# Fitting a nanobody to adenosylmethionine decarboxylase

The surface this nanobody covers is a helix lying beside a beta strand. The helix displays aromatic rings and lysines, while the strand mixes isoleucines with charged residues. Both belong to the target, an adenosylmethionine decarboxylase from the DPANN group of archaea.

Target sequence: MKMGMGTHLLVNLYGCPVELLKKSKLVLKLLNETVKEAKLHKVGESEHQFKPYGATAFVLLAESHISIHTWPEKNGMAALDIFTCGKEGDAYEAFKVLTKKFKPTKIEIKRVKR

Starting nanobody: QVQLQESGGGLVQPGGSLRLSCAASGFTFRDYAMSWVRQAPGEGREWVSDILVEFGLTFYADSVKGRFTIARDNVKNTLYLLMDSLKSDDTAVYYCARGGRYIIERPRGDFDHWGQGTQVTVSS

In silico complex, binder last:
């Protein structure tokens, strides 16, 4: 079995409460809380607010990154990617924490081994 | 052939514990959402718990939260339900059911495969 470059999780969320997805500052706050609770190490961040609502945001990690793009107008839809080097458990924990934060009713997830 | 085979049911006293098992074969177990669903005599089916197997993301019905634990073994392709603090209204046939691949939904969606069920009886 070959060691890869890391674990990459591609996540689609549906049915999130739309208020959680409208404003970029709240979206980024939820990502930062996810990073902290998953014991990942933040090194940077950025976000963009779309009009009238919706956001794209990312958090740079020592372990790589987490990104999100939201569509509150499309039944609370969001797309995320979680890339961490090292242990698979790091990405899996971040995924479980973000699910608790964004409260989706439906989740599609694919693991890509890098 | 997708196959799901439950075991571990039985008769217990109130306050007792049981572990149910569901042996899975014929599919890539870790890619799926898996569920426990129960049916008491004369009742409809009641969703109990589900898990997105690969990732260990779990959900529970309010009626069992804190007492039951869903778990799995990806090497043995086996789903578990650890039941503690059993009550008489937990008496039911317990089914293992397969949900979606790479997908988990709440409220519970359709299940495409079911086991035969295992009887749990909690008698005072």
């Amino acid at each position: 079995m070959k060691m890869g470059m890391g674990t990459h999780l591609l996540v689609n969320l549906y049915g999130c409460p739309v208020e959680l997805l409208k404003k970029s500052k709240l979206v980024l706050k939820l990502l930062n809380e996810t990073v902290k609770e998953a014991k990942l190490h933040k090194v940077g961040e950025s976000e963009h607010q779309f009009k009238p609502y919706g956001a794209t945001a990312f958090v740079l990690l020592a372990e790589s990154h987490i990104s999100i793009h939201t569509w509150p107008e499309k039944n609370g839809m969001a797309a995320l990617d979680i890339f961490t080097c090292g242990k698979e458990g790091d990405a899996y924990e971040a995924f479980k924490v973000l699910t608790k934060k964004f409260k989706p009713t439906k989740i599609e997830i694919k693991r890509v081994k890098r | 052939q997708v196959q799901l085979q439950e075991s571990g049911g039985g008769l217990v006293q109130p306050g007792g514990s049981l572990r149910l098992s569901c042996a899975a074969s014929g599919f890539t177990f870790r890619d799926y959402a898996m569920s426990w669903v129960r049916q008491a005599p004369g009742e409809g089916r009641e969703w109990v718990s589900d898990i997105l197997v690969e990732f260990g993301l779990t959900f529970y019905a309010d009626s069992v939260k804190g007492r039951f634990t869903i778990a799995r073994d990806n090497v043995k392709n086996t789903l578990y339900l650890l039941m503690d603090s059993l009550k008489s209204d937990d008496t039911a046939v317990y089914y293992c059911a397969r949900g979606g691949r790479y997908i988990i939904e709440r409220p519970r969606g359709d299940f495409d495969h079911w086991g035969q069920g295992t009887q749990v009886t909690v008698s005072s």

Residues are numbered sequentially along each chain, without an antibody numbering scheme. Every structure and binding outcome here is computed, and none is measured.

At the start, the nanobody's CDR2 loop rests mainly on the helix, around target Tyr92 and Phe95, and its CDR3 loop follows the strand from target Thr105 to Ile109. Each candidate makes one substitution in the running best, initially the starting nanobody, and only improvements carry forward.

## 1. Threonine in place of Tyr102

In CDR3, Tyr102 forms a backbone-to-backbone hydrogen bond with target Ile109. Of the running best and the threonine variant, the better predicted binder is the running best, by far. The variant has no reliable placement on the target. Threonine could make the same backbone bond, so the ring may help support the loop.

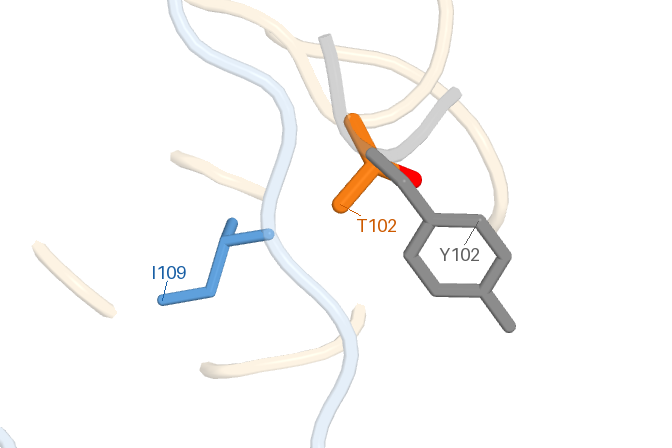
Threonine (new side chain, orange) replaces Tyr102 (old side chain, gray), with target Ile109 in blue. These views use one predicted model apiece and draw its polar contacts as dashes; the text follows the consensus of the predictions, so the two can differ.

## 2. Glutamate in place of Arg30

Arg30, in CDR1, holds its positive charge near that of target Arg111. With glutamate, predicted binding is about the same. The like-charge pairing disappears, but glutamate finds no lasting partner, suggesting that this position is too peripheral to matter much.

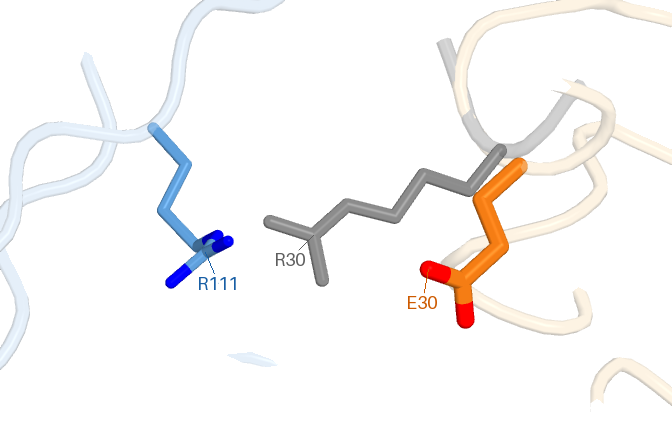
Glutamate replaces Arg30, shown with target Arg111.

## 3. Phenylalanine in place of Ile104

CDR3's Ile104 rests against target Ile107, and their backbones share a hydrogen bond. If we introduce phenylalanine, we see much looser predicted binding. No convincing complex emerges, perhaps because the rigid ring is too bulky to let the backbones meet.

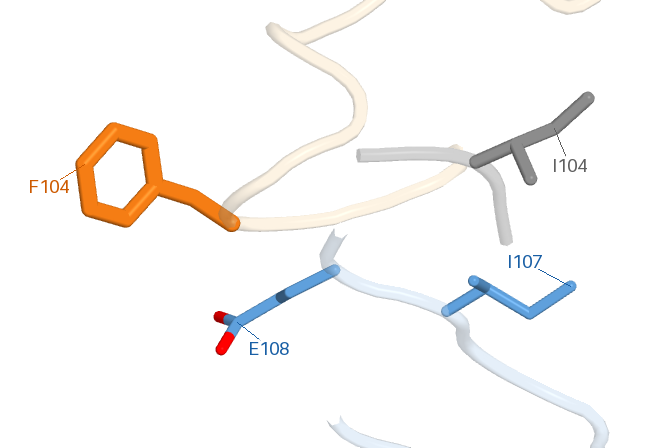
Phenylalanine replaces Ile104, overlaid on the earlier pose with target Ile107 and Glu108.

## 4. Leucine in place of Gly56

Gly56, in CDR2, only grazes target Lys96. Between the leucine variant and the running best, the prediction strongly favors the running best. The variant's position is uncertain. Glycine allows backbone angles that other residues resist, and this loop may need them.

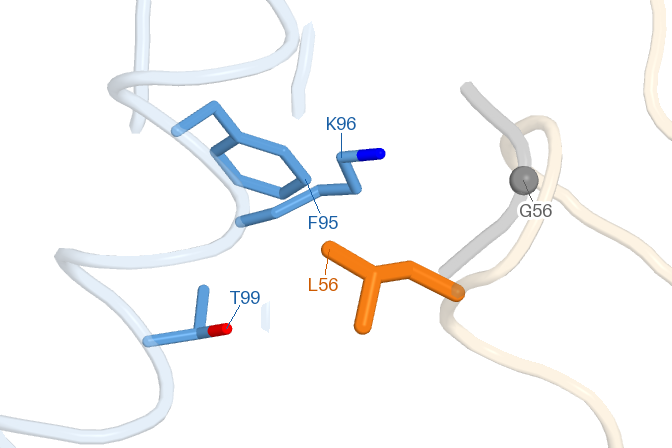
Leucine replaces Gly56, shown with target Phe95, Lys96 and Thr99.

## 5. Proline in place of Glu105

Glu105 lies against target Lys106, within the stretch of CDR3 that pairs with the strand. With proline, modelled binding is greatly diminished, and no dependable pose remains. Proline restricts the backbone and lacks an amide hydrogen, which probably disturbs this extended segment.

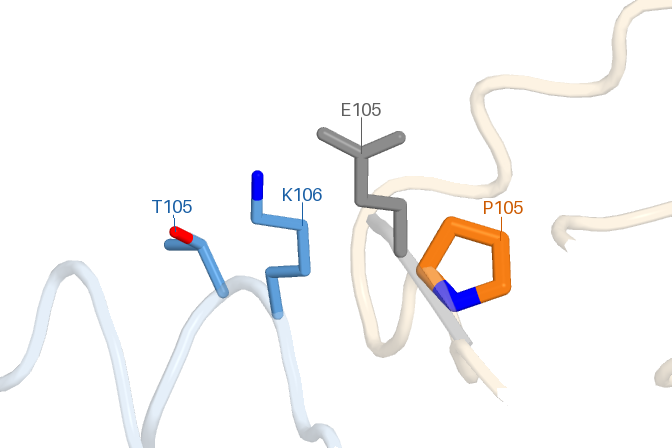
Proline replaces Glu105, shown with target Thr105 and Lys106.

## 6. Glycine in place of Leu52

CDR2's Leu52 presses against target Phe95 on the helix. Introduce glycine, and we see far looser computed binding. The nanobody has no clear docking position, plausibly because removing the side chain leaves a hole in the hydrophobic interface.

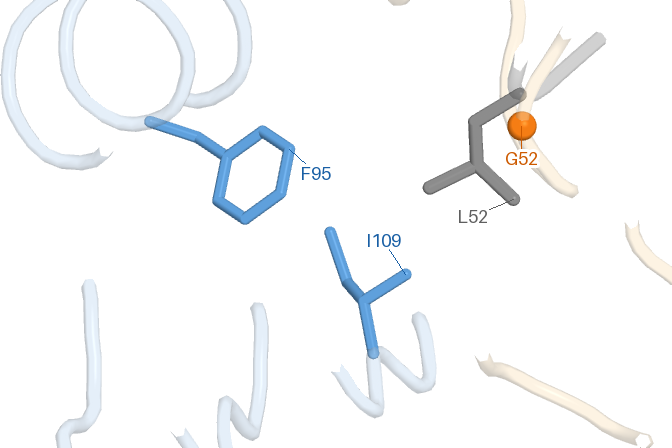
Glycine replaces Leu52, shown with target Phe95 and Ile109.

## 7. Leucine in place of Ile104

CDR3's Ile104 meets target Ile107 through both packing and a backbone hydrogen bond. Of the running best and the leucine variant, the better predicted binder is the variant, which becomes the running best.

Leu104 keeps the backbone bond, though its own packing drops out of this model. Elsewhere, nanobody Thr58 gains a hydrogen bond from its backbone to target Lys100, nanobody Phe59 settles against target Ile107, and nanobody Arg106 hydrogen-bonds to the backbone of target Pro104. Moving the side chain's branch without adding bulk may let both loops seat better.

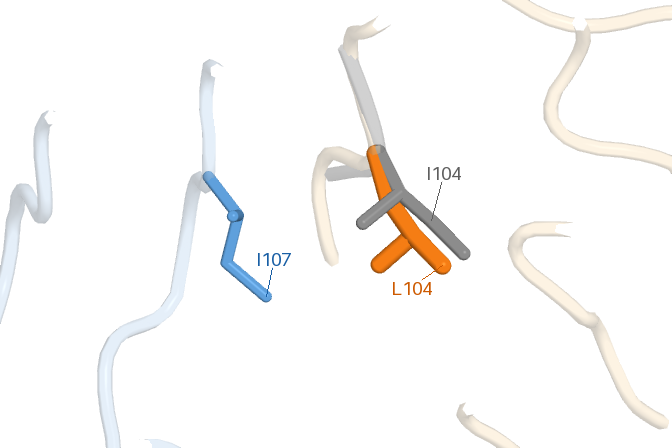
Leucine replaces Ile104, shown with target Ile107.

## 8. Leucine in place of Gly56, alongside Leu104

Nanobody Gly56 still just brushes target Lys96. With leucine in this background, predicted binding falls steeply. Again there is no trustworthy pose, which suggests a problem of shape or space local to CDR2.

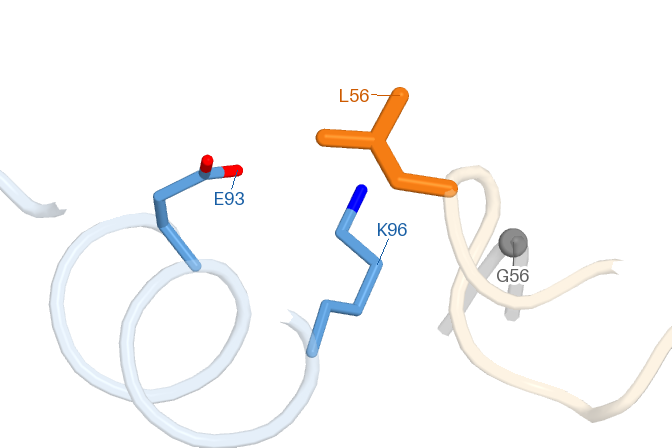
Leucine replaces Gly56, overlaid on the earlier pose with target Glu93 and Lys96.

## 9. Valine in place of Leu52

Leu52 gives CDR2 a hydrophobic contact with target Phe95. If we shorten it to valine, we see much weaker predicted binding.

Val52 makes no consistent contact, and the nanobody shifts. Its Phe55 leaves target Phe95 and meets target Arg111, its Phe59 moves onto target Phe95, and its Glu54 loses both packing and hydrogen bonding with target Tyr92. Leucine's reach seems to keep the loop aligned.

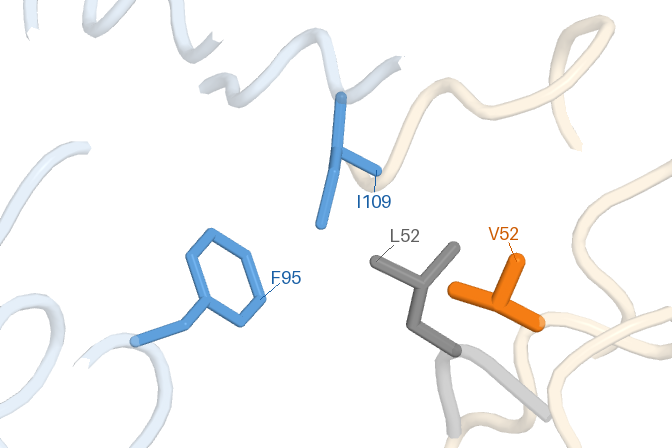
Valine replaces Leu52, shown with target Phe95 and Ile109.

## 10. Aspartate in place of Glu105

CDR3's Glu105 leans on target Lys106. Of the running best and the aspartate variant, neither is the clearly better predicted binder, so glutamate stays. Aspartate keeps the contact, and nanobody Tyr102 gains packing against target Ile109. Side-chain length apparently matters little when the charge and an ordinary backbone are retained.

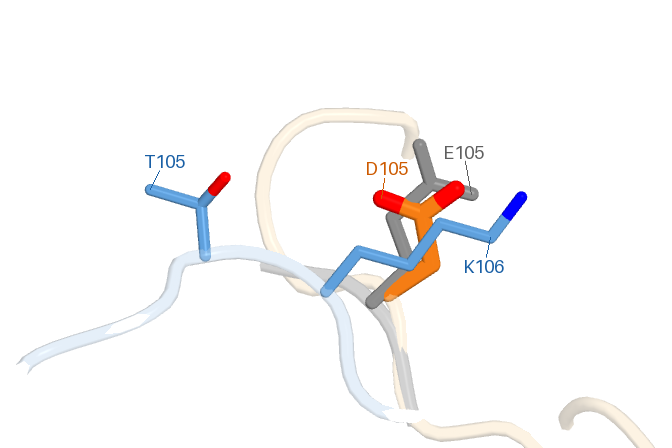
Aspartate replaces Glu105, shown with target Thr105 and Lys106.

## 11. Isoleucine in place of Glu54

Glu54, in CDR2, lies against target Tyr92, hydrogen-bonds to it and forms a salt bridge with target Arg111. With isoleucine, expected binding is sharply reduced, and the variant cannot be placed with confidence. A hydrocarbon side chain can make neither polar interaction, which likely contributes to the loss.

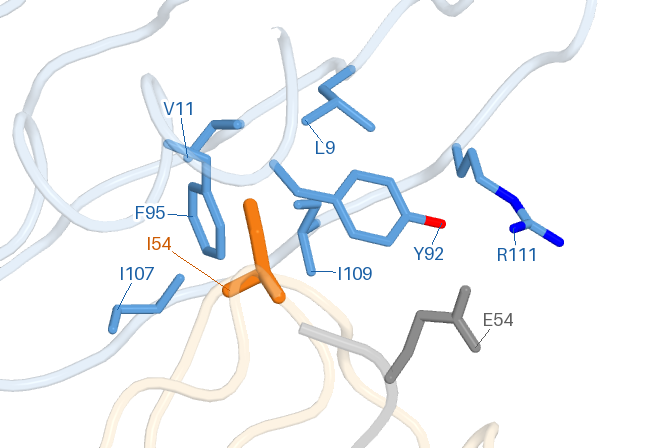
Isoleucine replaces Glu54, overlaid on the earlier pose with target residues including Tyr92, Phe95 and Arg111.

## 12. Glycine in place of Pro107

Pro107, in CDR3, has no regular contact with the target. Introduce glycine, and we see tighter modelled binding, making this the running best. Glycine has no regular contact either, but neighboring nanobody Arg106 now nestles against target Thr105. A freer backbone may help that end of the paired segment settle.

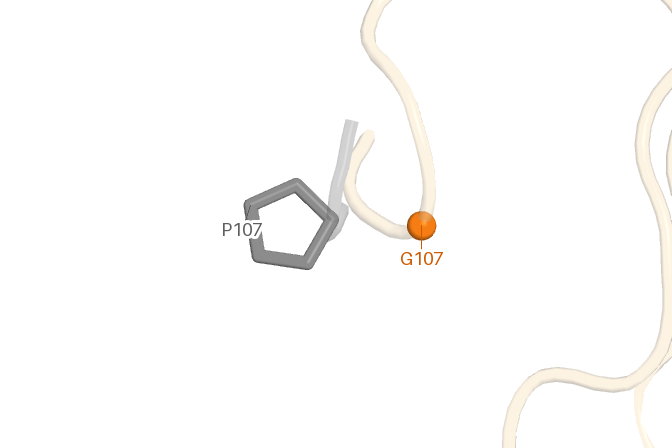
Glycine replaces Pro107, with no target residue close enough to draw.

## 13. Threonine in place of Ile103

CDR3's Ile103 lies across target Lys106 and Glu108. Between the threonine variant and the running best, the prediction favors neither, and isoleucine stays. Threonine only skims target Lys106, Ile107 and Glu108, so close packing here appears to contribute little.

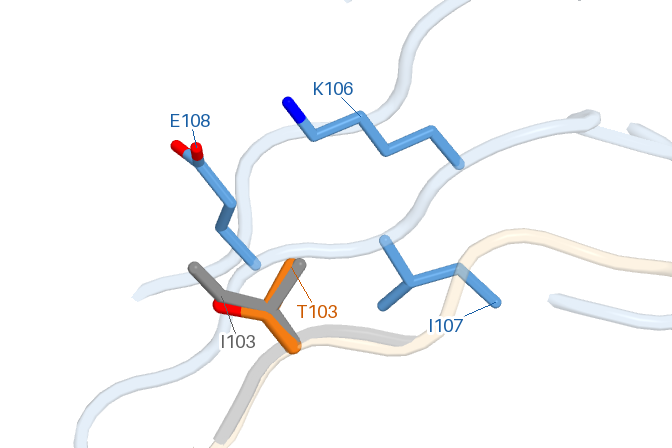
Threonine replaces Ile103, shown with target Lys106, Ile107 and Glu108.

## 14. Tryptophan in place of Leu52

CDR2's Leu52 sits against the ring of target Phe95. With tryptophan, computed binding is greatly weakened.

The larger side chain keeps that contact and reaches target Ile107, Glu108 and Ile109, but nanobody Phe59 loses its packing with target Lys100 and Ile107. Tryptophan probably acts as a wedge, gaining contacts at its neighbor's expense.

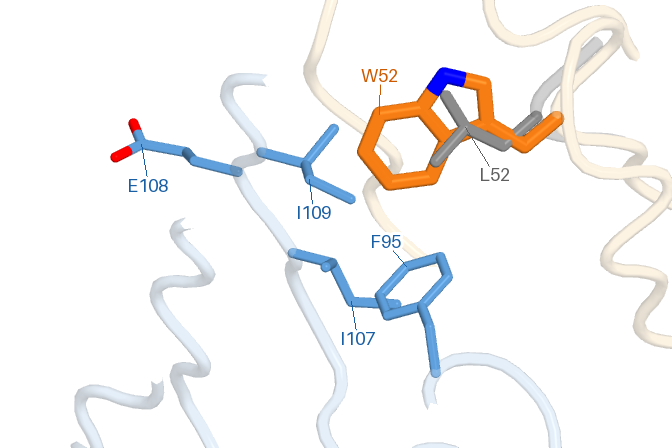
Tryptophan replaces Leu52, shown with target Phe95, Ile107, Glu108 and Ile109.

## 15. Leucine in place of Ile103

Nanobody Ile103 contacts target Lys106 and Glu108 on the strand. If we introduce leucine, we see steady predicted binding, and the running best stands. Leucine touches the same residues, whose flexible side chains can probably accommodate several shapes.

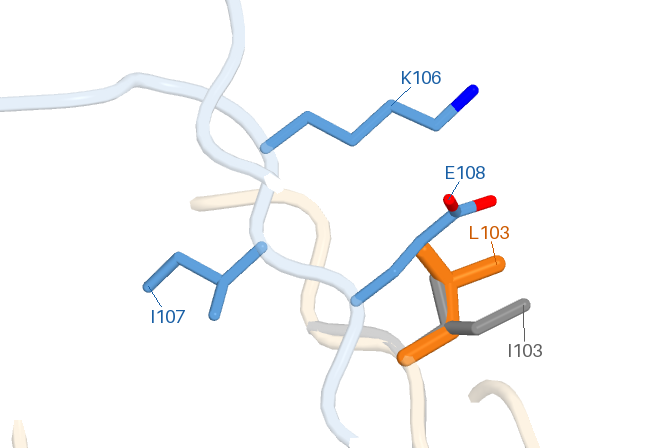
Leucine replaces Ile103, shown with target Lys106, Ile107 and Glu108.

## 16. Valine in place of Phe55

Phe55, in CDR2, spans helix and strand, touching target Tyr92, Phe95 and Ile109. Of the running best and the valine variant, the better predicted binder is the running best.

Valine keeps the aromatic partners and hydrogen-bonds through its backbone to target Lys96, but misses target Ile109. Nanobody Leu52 picks up that residue, and nanobody Tyr102 meets target Lys110. These gains apparently cannot replace the ring's broad coverage.

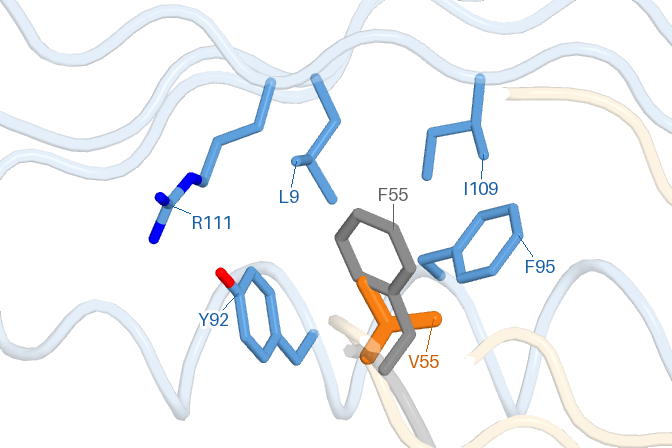
Valine replaces Phe55, shown with target residues including Tyr92, Phe95 and Ile109.

## 17. Serine in place of Glu54

CDR2's Glu54 engages target Tyr92 and Arg111, though it also sits near the like charge of target Glu88. With serine, predicted binding is diminished.

Serine scarcely reaches target Tyr92, and the hydrogen bond and salt bridge are gone. Those losses seem to outweigh both the relief from repulsion and new packing between nanobody Leu104 and target Ile107.

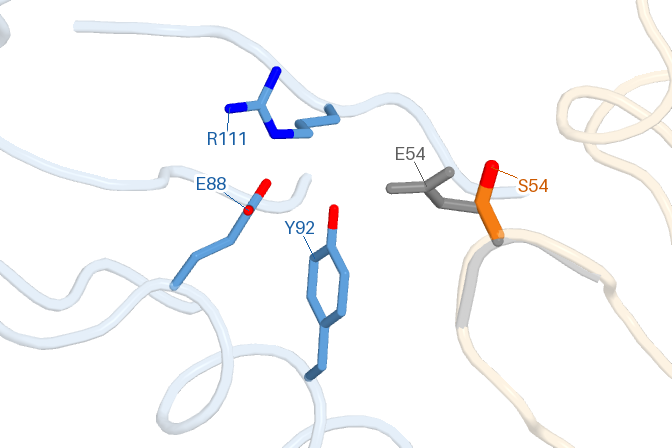
Serine replaces Glu54, shown with target Glu88, Tyr92 and Arg111.

## 18. Leucine in place of Gly109

Gly109, in CDR3, makes no sustained contact with the target. Introduce leucine, and we see tighter predicted binding, so the substitution is kept. Leucine makes no sustained contact either, and the contacts do not explain the gain. It might steady the loop's shape.

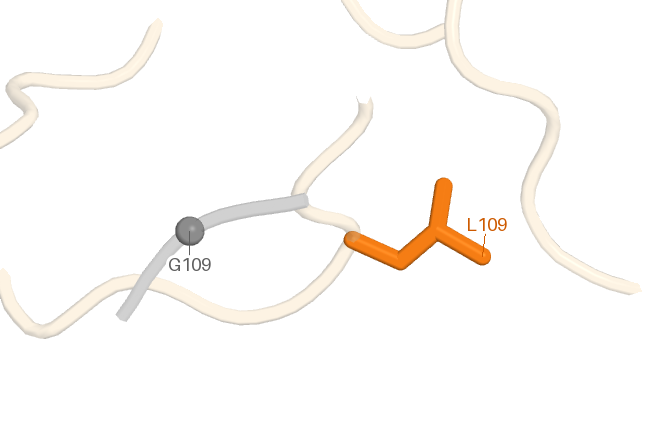
Leucine replaces Gly109, with the old binder overlaid on the new pose and no target residue close enough to draw.

## The resulting design

The best design overall carries leucine in place of Ile104, glycine in place of Pro107 and leucine in place of Gly109. It is predicted to bind far better than the start, with a confidently modelled interface in which nanobody Leu104 does rest against target Ile107.

Final nanobody: QVQLQESGGGLVQPGGSLRLSCAASGFTFRDYAMSWVRQAPGEGREWVSDILVEFGLTFYADSVKGRFTIARDNVKNTLYLLMDSLKSDDTAVYYCARGGRYILERGRLDFDHWGQGTQVTVSS

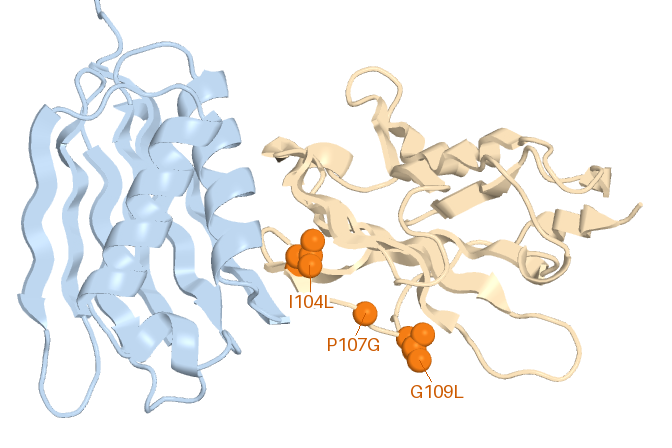
The whole final complex shows the target in pale blue, the nanobody in pale orange and the side chains that differ from the start as orange spheres.

## What this target wants from a binder

Over the helix, the predictions favor a closely fitted CDR2. Position 52 needs a hydrophobic side chain of leucine's size against target Phe95, since both smaller and larger replacements fare much worse. Position 54 does best with glutamate, which reaches target Tyr92 and Arg111, and position 55 with an aromatic ring spanning target Tyr92, Phe95 and Ile109. Glycine is strongly preferred to leucine at nanobody position 56.

Along the strand, they favor a CDR3 whose residues 102, 104 and 106 pair with the target's backbone. That goes with tyrosine over threonine at 102, leucine at 104 and either acidic residue at 105, while 103 accepts isoleucine, leucine or threonine. Further along the loop, Gly107 and Leu109 improve predicted binding without steady contacts of their own.

The changes to avoid are those likely to distort that pairing, such as phenylalanine at nanobody position 104 or proline at 105, and those that underfill or crowd CDR2's hydrophobic contacts or remove its salt bridge.